The target is a type II toxin-antitoxin system RelE/ParE family toxin from Asticcacaulis.

Target sequence: MSAVKFSLSRQAEHDIREIEDYSAHRGSDKKAADYVRGLFAAFEKLAQRPGIGRARPDIPPPYLVYTVGSHLIIYRYNPKLECVEILNVLHPAMDIEKRLSEAIKEVHKGDADGTR

Starting nanobody, numbered sequentially along the chain: QVQLVESGGGSVQAGGSLRLSCAASGSTSSLNAMAWFRQAPGKGREGVAVIRSGTYYADAVKGRFTISQDNAKNTLYLQMNSLKPEDTAMYYCAATTNVFGEGIRFRDYVYNYWGQGTQVTVSS

Predicted structure:
Amino acid sequence: MSAVKFSLSRQAEHDIREIEDYSAHRGSDKKAADYVRGLFAAFEKLAQRPGIGRARPDIPPPYLVYTVGSHLIIYRYNPKLECVEILNVLHPAMDIEKRLSEAIKEVHKGDADGTR
Amino acid sequence: QVQLVESGGGSVQAGGSLRLSCAASGSTSSLNAMAWFRQAPGKGREGVAVIRSGTYYADAVKGRFTISQDNAKNTLYLQMNSLKPEDTAMYYCAATTNVFGEGIRFRDYVYNYWGQGTQVTVSS
């Protein structure tokens, strides 16, 4: 009944900051912020409806892809935490498999360090 | 599903103090973080203070402002001491249920619930 929440991986936060910085450098601070707000609106939509993304052959399960603007949001639903986990926000021209491999490795490191 | 209402703004001379309050209602138990933002005329909205597992402050207000909350009353506070004319702004209460790290805690796009704001005016 309450909204499912989302969480950002460290790499997803890094991706978002890179996108904001790049957009601000090429345009304006306002346009960059508006674009990033669009990404966050999409994260909220995914939190409400985690199944609307698509599987892709180059994306390992259980991760799905959702497109916003010129970027792909890579995410999964964690039913135990009732949370949509945003793994990356990537441009299609990037080496998707390499970027995901790095991000998944970092998530595993965080899990091994944490006790809940 | 969270509503935020600010109060406590007003006019004060430089060096004075004000205490802002933000009453939160609705699904408040799901909140991960709350924050104060401010916006001066003609400027962008900027983060002032964040409360989460700890408290965090923008450099411009460290040592002068204190963020706190009363969980029993679902109320967020900002104690503002040693006020300066450059603190003049509309102050907004903000909150989010979402999880994020240290690098973006002061960015307004992280917060998905907002109050309507309360004006603080500091005269020289």

Every structure and outcome here comes from a computer model, and none from an experiment.

## Variant 1: positions 104 and 109

The starting nanobody is the first template, which a variant replaces only by improving on it. The edits, both in its CDR3 loop, are I to K at position 104 and Y to V at position 109. I104 lies against target E13 and R17, while Y109 hydrogen-bonds to target E20 and nestles among V36, R37 and F40.

Predicted affinity falls sharply, and the model cannot place the variant reliably. Valine probably cannot fill the space the aromatic ring leaves, and lysine may be repelled by target R17.

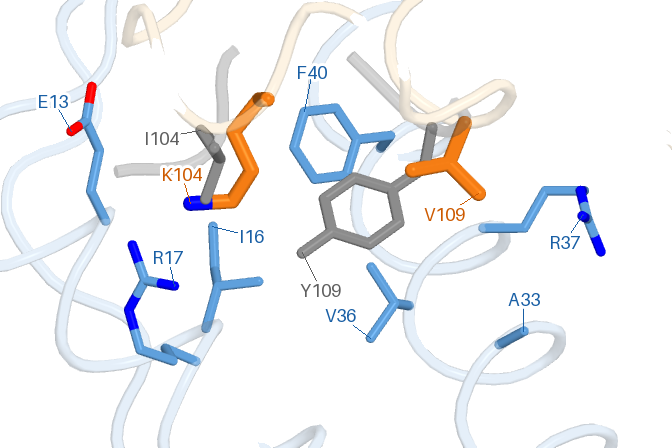
Binder edits Y to V at 109 and I to K at 104, with old side chains gray, new ones orange, and target residues including E13, R17, V36 and F40 blue. These views use one predicted model apiece and draw its polar contacts as dashes; only those that persist from model to model count as bonds in the text.

## Variant 2: positions 107 and 112

The edits are R to D at position 107 and N to H at position 112. R107 forms a salt bridge with target E20, and N112 hydrogen-bonds to target E44.

This variant is much less likely to bind, by the model, and its pose is uncertain. Aspartate would set a negative charge near E20, though histidine may also be a poor substitute beside E44.

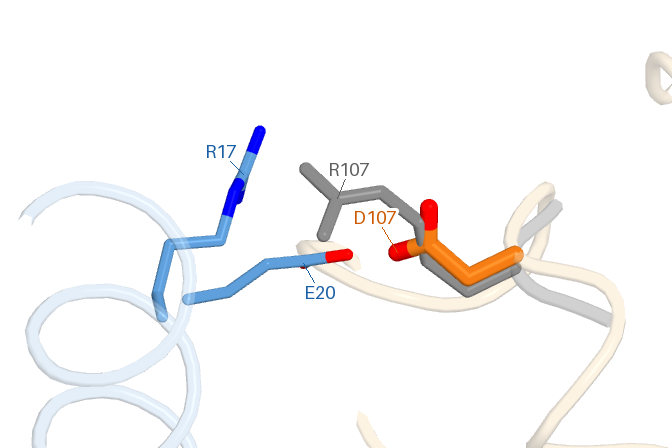
R to D at binder position 107, with target R17 and E20.

## Variant 3: positions 101 and 104

G to R at position 101 accompanies I to G at position 104. The backbone of G101 hydrogen-bonds to target E13, and I104 rests on target E13 and R17.

The variant is predicted to bind more weakly. R101 keeps the backbone bond, adds one to the target's L8 backbone and touches R10, but approaches the like-charged target R116. G104 loses hold of the target. Repulsion and lost packing plausibly outweigh the gains.

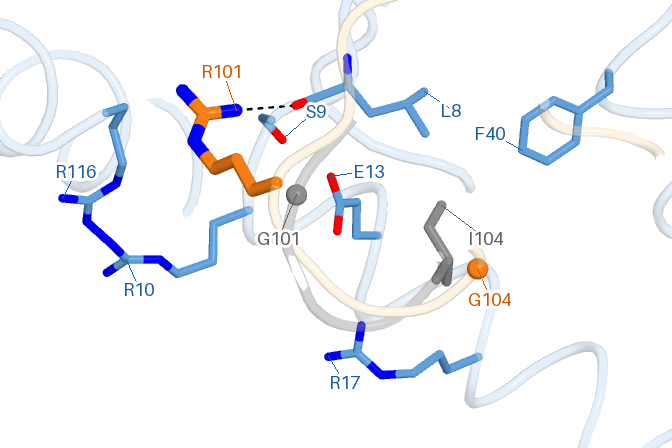
G to R at binder position 101 and I to G at 104, with target L8, R10, E13, R17 and R116.

## Variant 4: positions 97 and 110

The edits are T to S at position 97 and V to A at position 110. T97 grazes target K5, and V110 leans on target F40.

Predicted affinity rises, and this variant becomes the template. S97 still grazes K5. A110 now only brushes F40, while binder I104 gains contact with that ring. The smaller residue at 110 may let the loop settle closer, although the two edits are not separated.

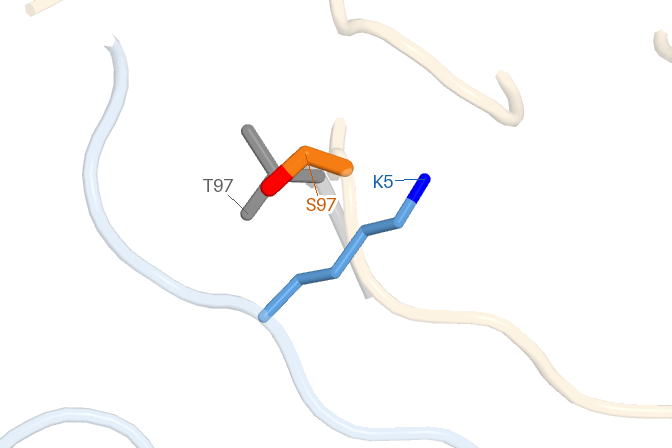
T to S at binder position 97, with target K5.

## Variant 5: positions 99 and 105

Here the edits are V to I at position 99 and R to M at position 105. V99 pairs its backbone with F6 and L8 of a target strand and touches S7. R105 makes no lasting contact with the target.

The pair is predicted to be beneficial, and both edits join the template. I99 preserves the pairing and also reaches target K5, M105 stays off the interface, and binder Y109 loses a contact with target I16. Isoleucine, branched at its beta carbon like valine, suits a strand, but removing the charge at 105 could also matter.

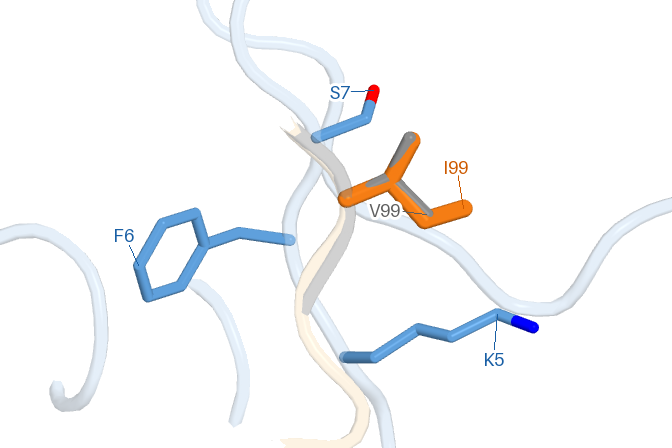
V to I at binder position 99, with target K5, F6 and S7.

## Variant 6: positions 103 and 109

The edits are G to Q at position 103 and Y to D at position 109. G103 makes a backbone hydrogen bond to target E13, and Y109 bonds to target E20 while covering V36, R37 and F40.

The combination is predicted to be highly damaging, and no dependable pose emerges. Aspartate is the likelier cause, since it would bring a charge onto a partly hydrophobic patch next to acidic E20.

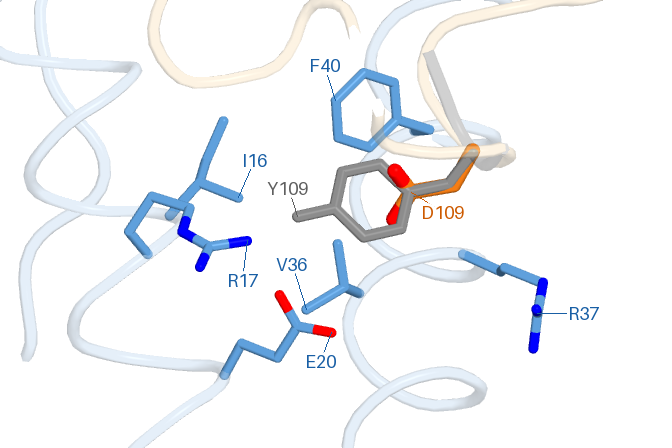
Y to D at binder position 109, laid onto the template's pose, with target I16, E20, V36, R37 and F40.

## Variant 7: positions 99 and 107

I to L at position 99 comes with R to T at position 107. I99 pairs with the target strand and touches K5 and S7. R107 bridges to target E20, with the positive R17 nearby.

Predicted affinity falls. L99 retains the pairing but loses K5, and T107 no longer engages the target. The missing salt bridge is a plausible cost, perhaps compounded by leucine's weaker preference for strands.

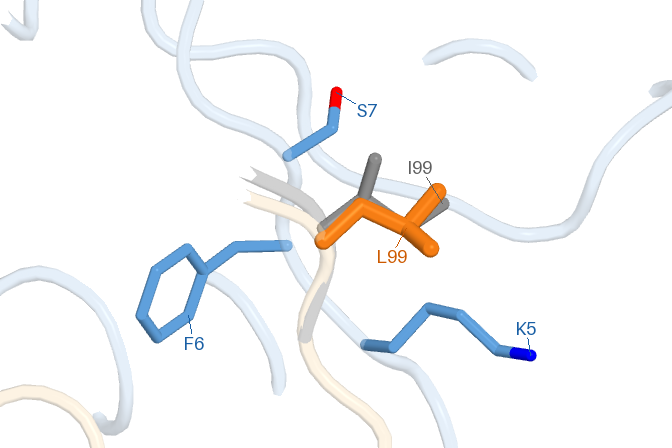
I to L at binder position 99, with target K5, F6 and S7.

## Variant 8: positions 99 and 110

The edits are I to T at position 99 and A to W at position 110. I99 runs alongside target K5 to L8, and A110 just brushes target F40.

The model rates this variant far less likely to bind and cannot settle on a pose. Threonine is usually comfortable in strands, so suspicion falls on tryptophan, which may be too bulky beside F40.

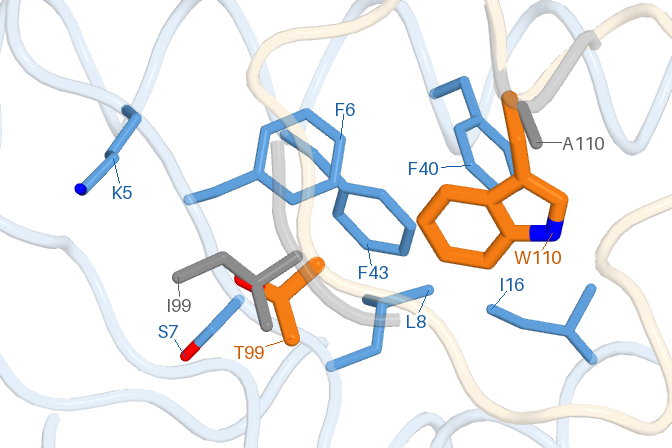
I to T at binder position 99 and A to W at 110, laid onto the template's pose, with target K5 to L8, I16, F40 and F43.

## Variant 9: positions 99 and 103

I to P at position 99 is combined with G to R at position 103. Both old residues hydrogen-bond through their backbones, I99 to target F6 and L8, and G103 to target E13.

The variant is predicted to bind much more weakly. P99 still touches S7, but the strand pairing is gone. R103 lies on target E13 and H14 without the backbone bond, and binder Y109 regains target I16. Proline has no amide hydrogen to donate, which likely explains the broken pairing and much of the drop.

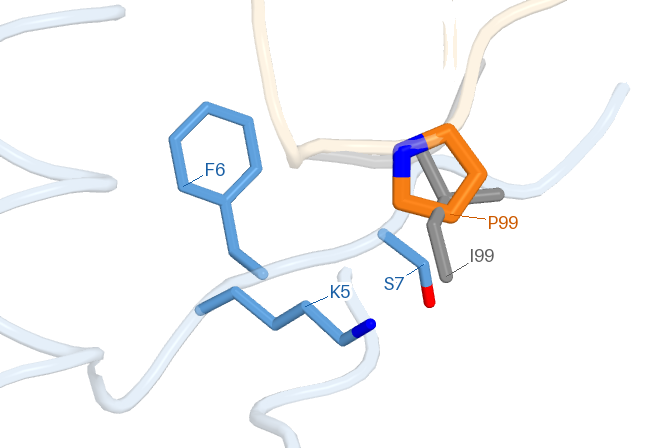
I to P at binder position 99, with target K5, F6 and S7.

## Variant 10: positions 100 and 108

The edits are F to Y at position 100 and D to L at position 108. F100 skims target L8 and E13, and D108 forms a salt bridge with target R37.

Together they are predicted to be strongly deleterious. Y100 sits more firmly on L8 and binder Y109 reaches target I16, but L108 has no stable partner. The extra packing apparently cannot make up for the lost charge pair, though the new hydroxyl may carry its own cost.

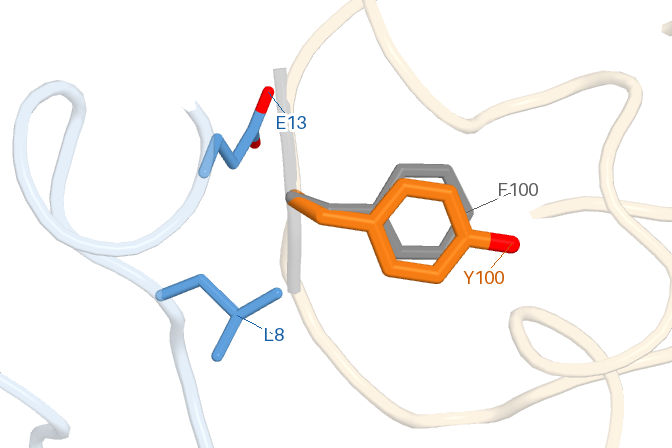
F to Y at binder position 100, with target L8 and E13.

## Variant 11: positions 107 and 108

The edits are R to S at position 107 and D to W at position 108. The old residues form salt bridges with target E20 and R37, respectively.

Predicted affinity drops. S107 only grazes target R17, while W108 lies against R37. Both salt bridges are lost, and an aromatic ring against arginine may offer partial compensation.

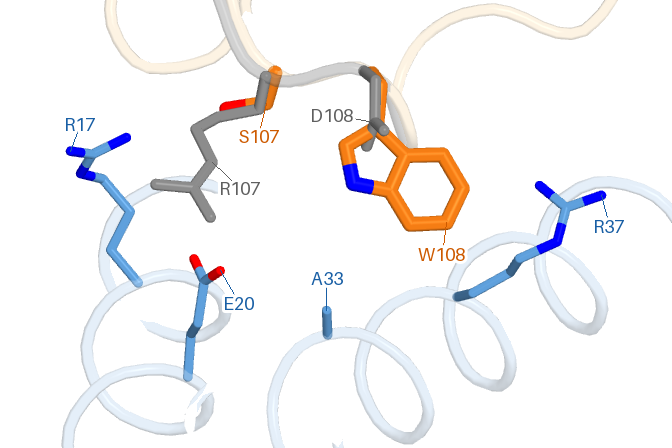
D to W at binder position 108 and R to S at 107, with target R17, E20, A33 and R37.

## Variant 12: positions 103 and 107

G to Y at position 103 is paired with R to G at position 107. G103 bonds to target E13 through its backbone, and R107 pairs with target E20.

Binding is predicted to be far weaker, with no trustworthy pose. Glycine at 107 gives up the salt bridge and may loosen the loop, while tyrosine could crowd position 103.

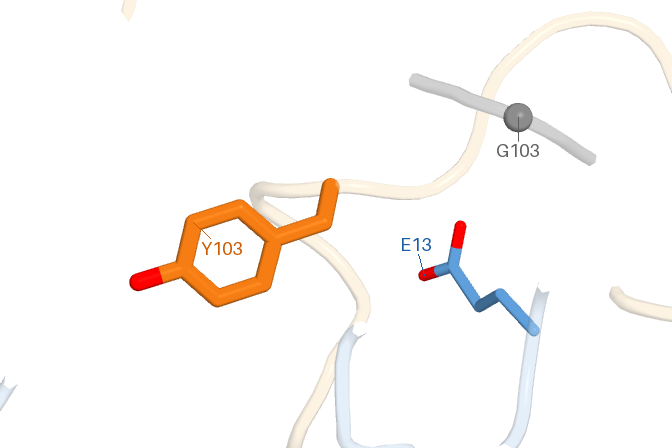
G to Y at binder position 103, laid onto the template's pose, with target E13.

## Variant 13: positions 98 and 109

The edits are N to F at position 98 and Y to M at position 109. N98 hydrogen-bonds to the target's F6 backbone and to E44. Y109 bonds to target E20 and covers V36, R37 and F40.

Predicted affinity falls steeply. F98 touches F6 and E44, and M109 still covers V36, R37 and F40, but neither keeps its hydrogen bonding. Binder N112 also loses its bond to E44. Hydrophobic contact alone seems insufficient here.

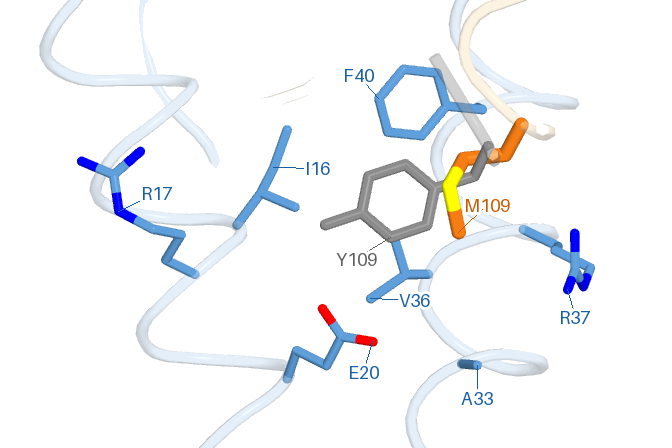
Y to M at binder position 109, with target I16, E20, V36, R37 and F40.

## Variant 14: positions 99 and 101

The edits are I to V at position 99 and G to P at position 101. I99 pairs with the target strand and reaches K5, and G101 bonds to target E13 through its backbone.

The pair is predicted to be neutral, so the template stays. V99 keeps the pairing but not K5. P101 trades the hydrogen bond for contact with target L8, R10 and E13, which may roughly offset the losses.

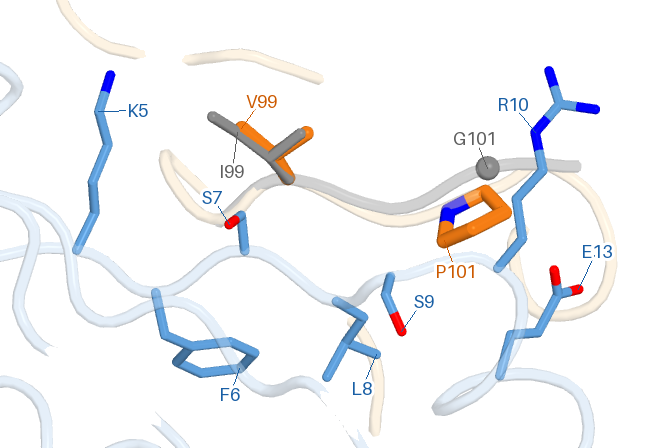
I to V at binder position 99 and G to P at 101, with target K5 to R10 and E13.

## Variant 15: positions 96 and 103

T to S at position 96 comes with G to L at position 103. T96 does not engage the target, and G103 offers only its backbone bond to target E13.

This variant is predicted to bind more tightly and becomes the template. S96 remains clear of the target. L103 keeps the bond and adds side-chain contact with target E13 and H14, while binder I104 gains target L8 and Y109 regains I16. Leucine probably covers helix surface that glycine leaves bare, though S96 may contribute indirectly.

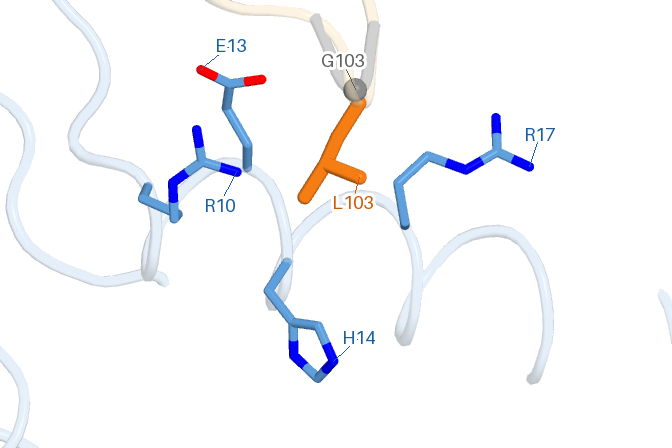
G to L at binder position 103, with target R10, E13, H14 and R17.

## Variant 16: positions 98 and 103

The edits are N to S at position 98 and L to F at position 103. N98 hydrogen-bonds to target F6 and E44, and L103 rests on target E13 and H14.

The result is predicted to be severely damaging. S98 touches F6 but loses the hydrogen bonds, whereas F103 keeps leucine's contacts and adds target R10. Binder I104 loses L8, and binder R45 nears the like-charged target R37. Serine seems too short to do asparagine's job, though the larger ring may also shift the loop.

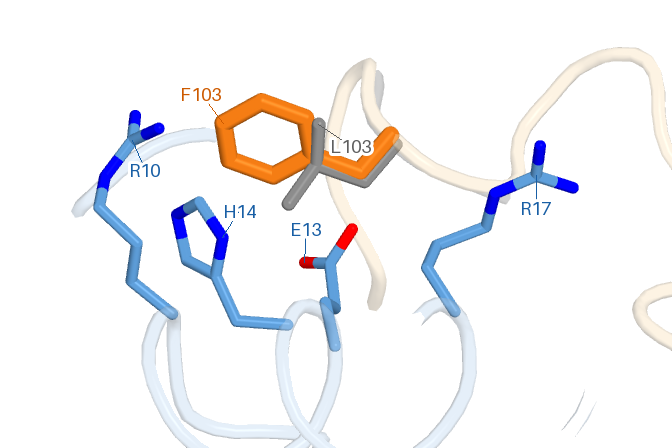
L to F at binder position 103, with target R10, E13, H14 and R17.

## Variant 17: positions 26 and 27

In CDR1, the edits are G to D at position 26 and S to N at position 27. Neither old residue holds a contact with the target.

Predicted affinity is essentially unchanged, and the template is kept. The new residues also stay off the target. Binder I104 loses target L8, suggesting that this contact matters little.

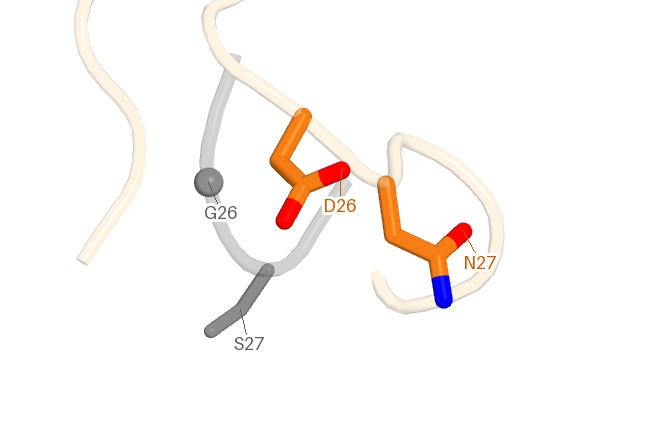
G to D at binder position 26 and S to N at 27, with the template laid onto the variant's pose and no target residue close enough to draw.

## Variant 18: positions 99 and 107

The edits are I to L at position 99 and R to E at position 107. In this template, I99 pairs with target F6 and L8 and touches S7 but no longer K5. R107 bridges to target E20, close to R17.

By the model, the variant is less likely to bind. L99 makes the same contacts as isoleucine, and binder I104 loses L8. E107 forms a salt bridge with R17 but sits near the negative E20. Of these two target charges, E20 appears the better partner, although leucine's share of the loss is unknown.

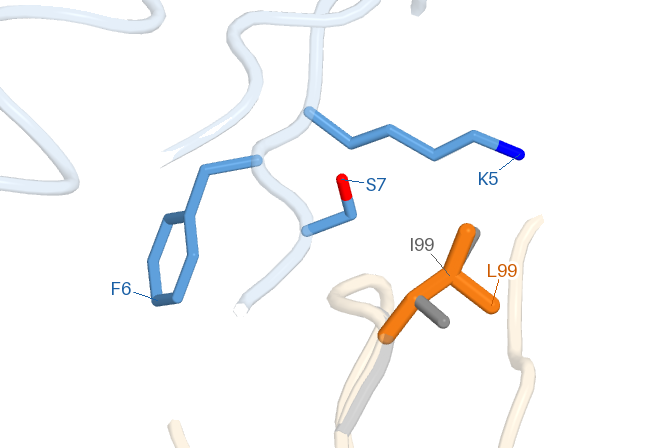
I to L at binder position 99, with target K5, F6 and S7.

## Variant 19: positions 97 and 103

S to T at position 97 and L to G at position 103 restore two starting residues. S97 grazes target K5, and L103 lies on target E13 and H14.

The reversal is predicted to be deleterious. T97 grazes K5 just as serine does. G103 keeps the backbone bond but gives up the side-chain contacts, and binder I104 loses L8. This supports a role for leucine at 103 without isolating it.

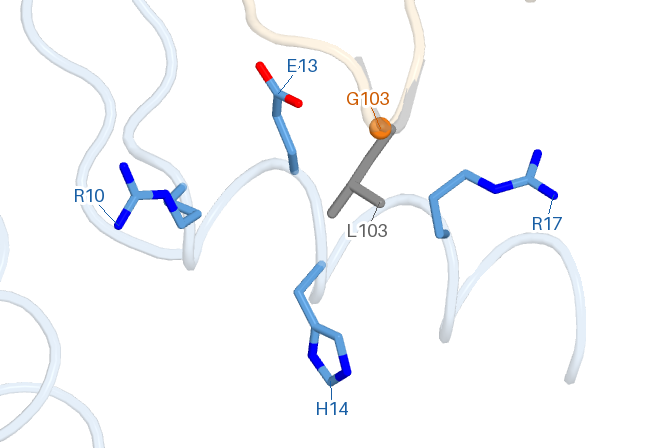
L to G at binder position 103, with target R10, E13, H14 and R17.

## What the predictions favor

The best design is variant 15, which carries S96, S97, I99, L103, M105 and A110. It has a confidently modelled interface and is predicted to bind far more tightly than the starting nanobody.

Final sequence: QVQLVESGGGSVQAGGSLRLSCAASGSTSSLNAMAWFRQAPGKGREGVAVIRSGTYYADAVKGRFTISQDNAKNTLYLQMNSLKPEDTAMYYCAASSNIFGELIMFRDYAYNYWGQGTQVTVSS

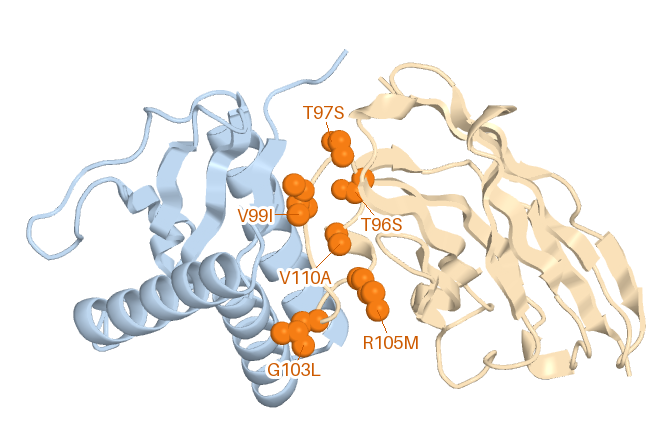
The whole final complex, with the target pale blue, the binder pale orange and side chains that differ from the start as orange spheres.

CDR3 carries the interface. Because edits come in pairs, each preference is an inference. Along the target's strand, the predictions favor isoleucine or valine at binder position 99, with its backbone free to pair with target F6 and L8. They also favor asparagine at 98, bonding to target F6 and E44, and at 112, bonding to E44.

Against the target's helices, they favor leucine at 103 over E13 and H14, isoleucine at 104 between E13, R17 and F40, and a small residue such as alanine at 110. Position 101 appears to accept glycine or proline. Tyrosine at 109 combines hydrophobic contact around target I16, V36 and F40 with a hydrogen bond to E20, and every variant replacing it is predicted to bind far more weakly. Binder R107 and D108 supply the opposite charges to target E20 and R37.

The predictions argue against proline at 99, bulk at 110, losing the hydrophobic side chain at 104, removing the hydrogen-bonding groups at 98 and 109, and removing or reversing the charges that form the salt bridges.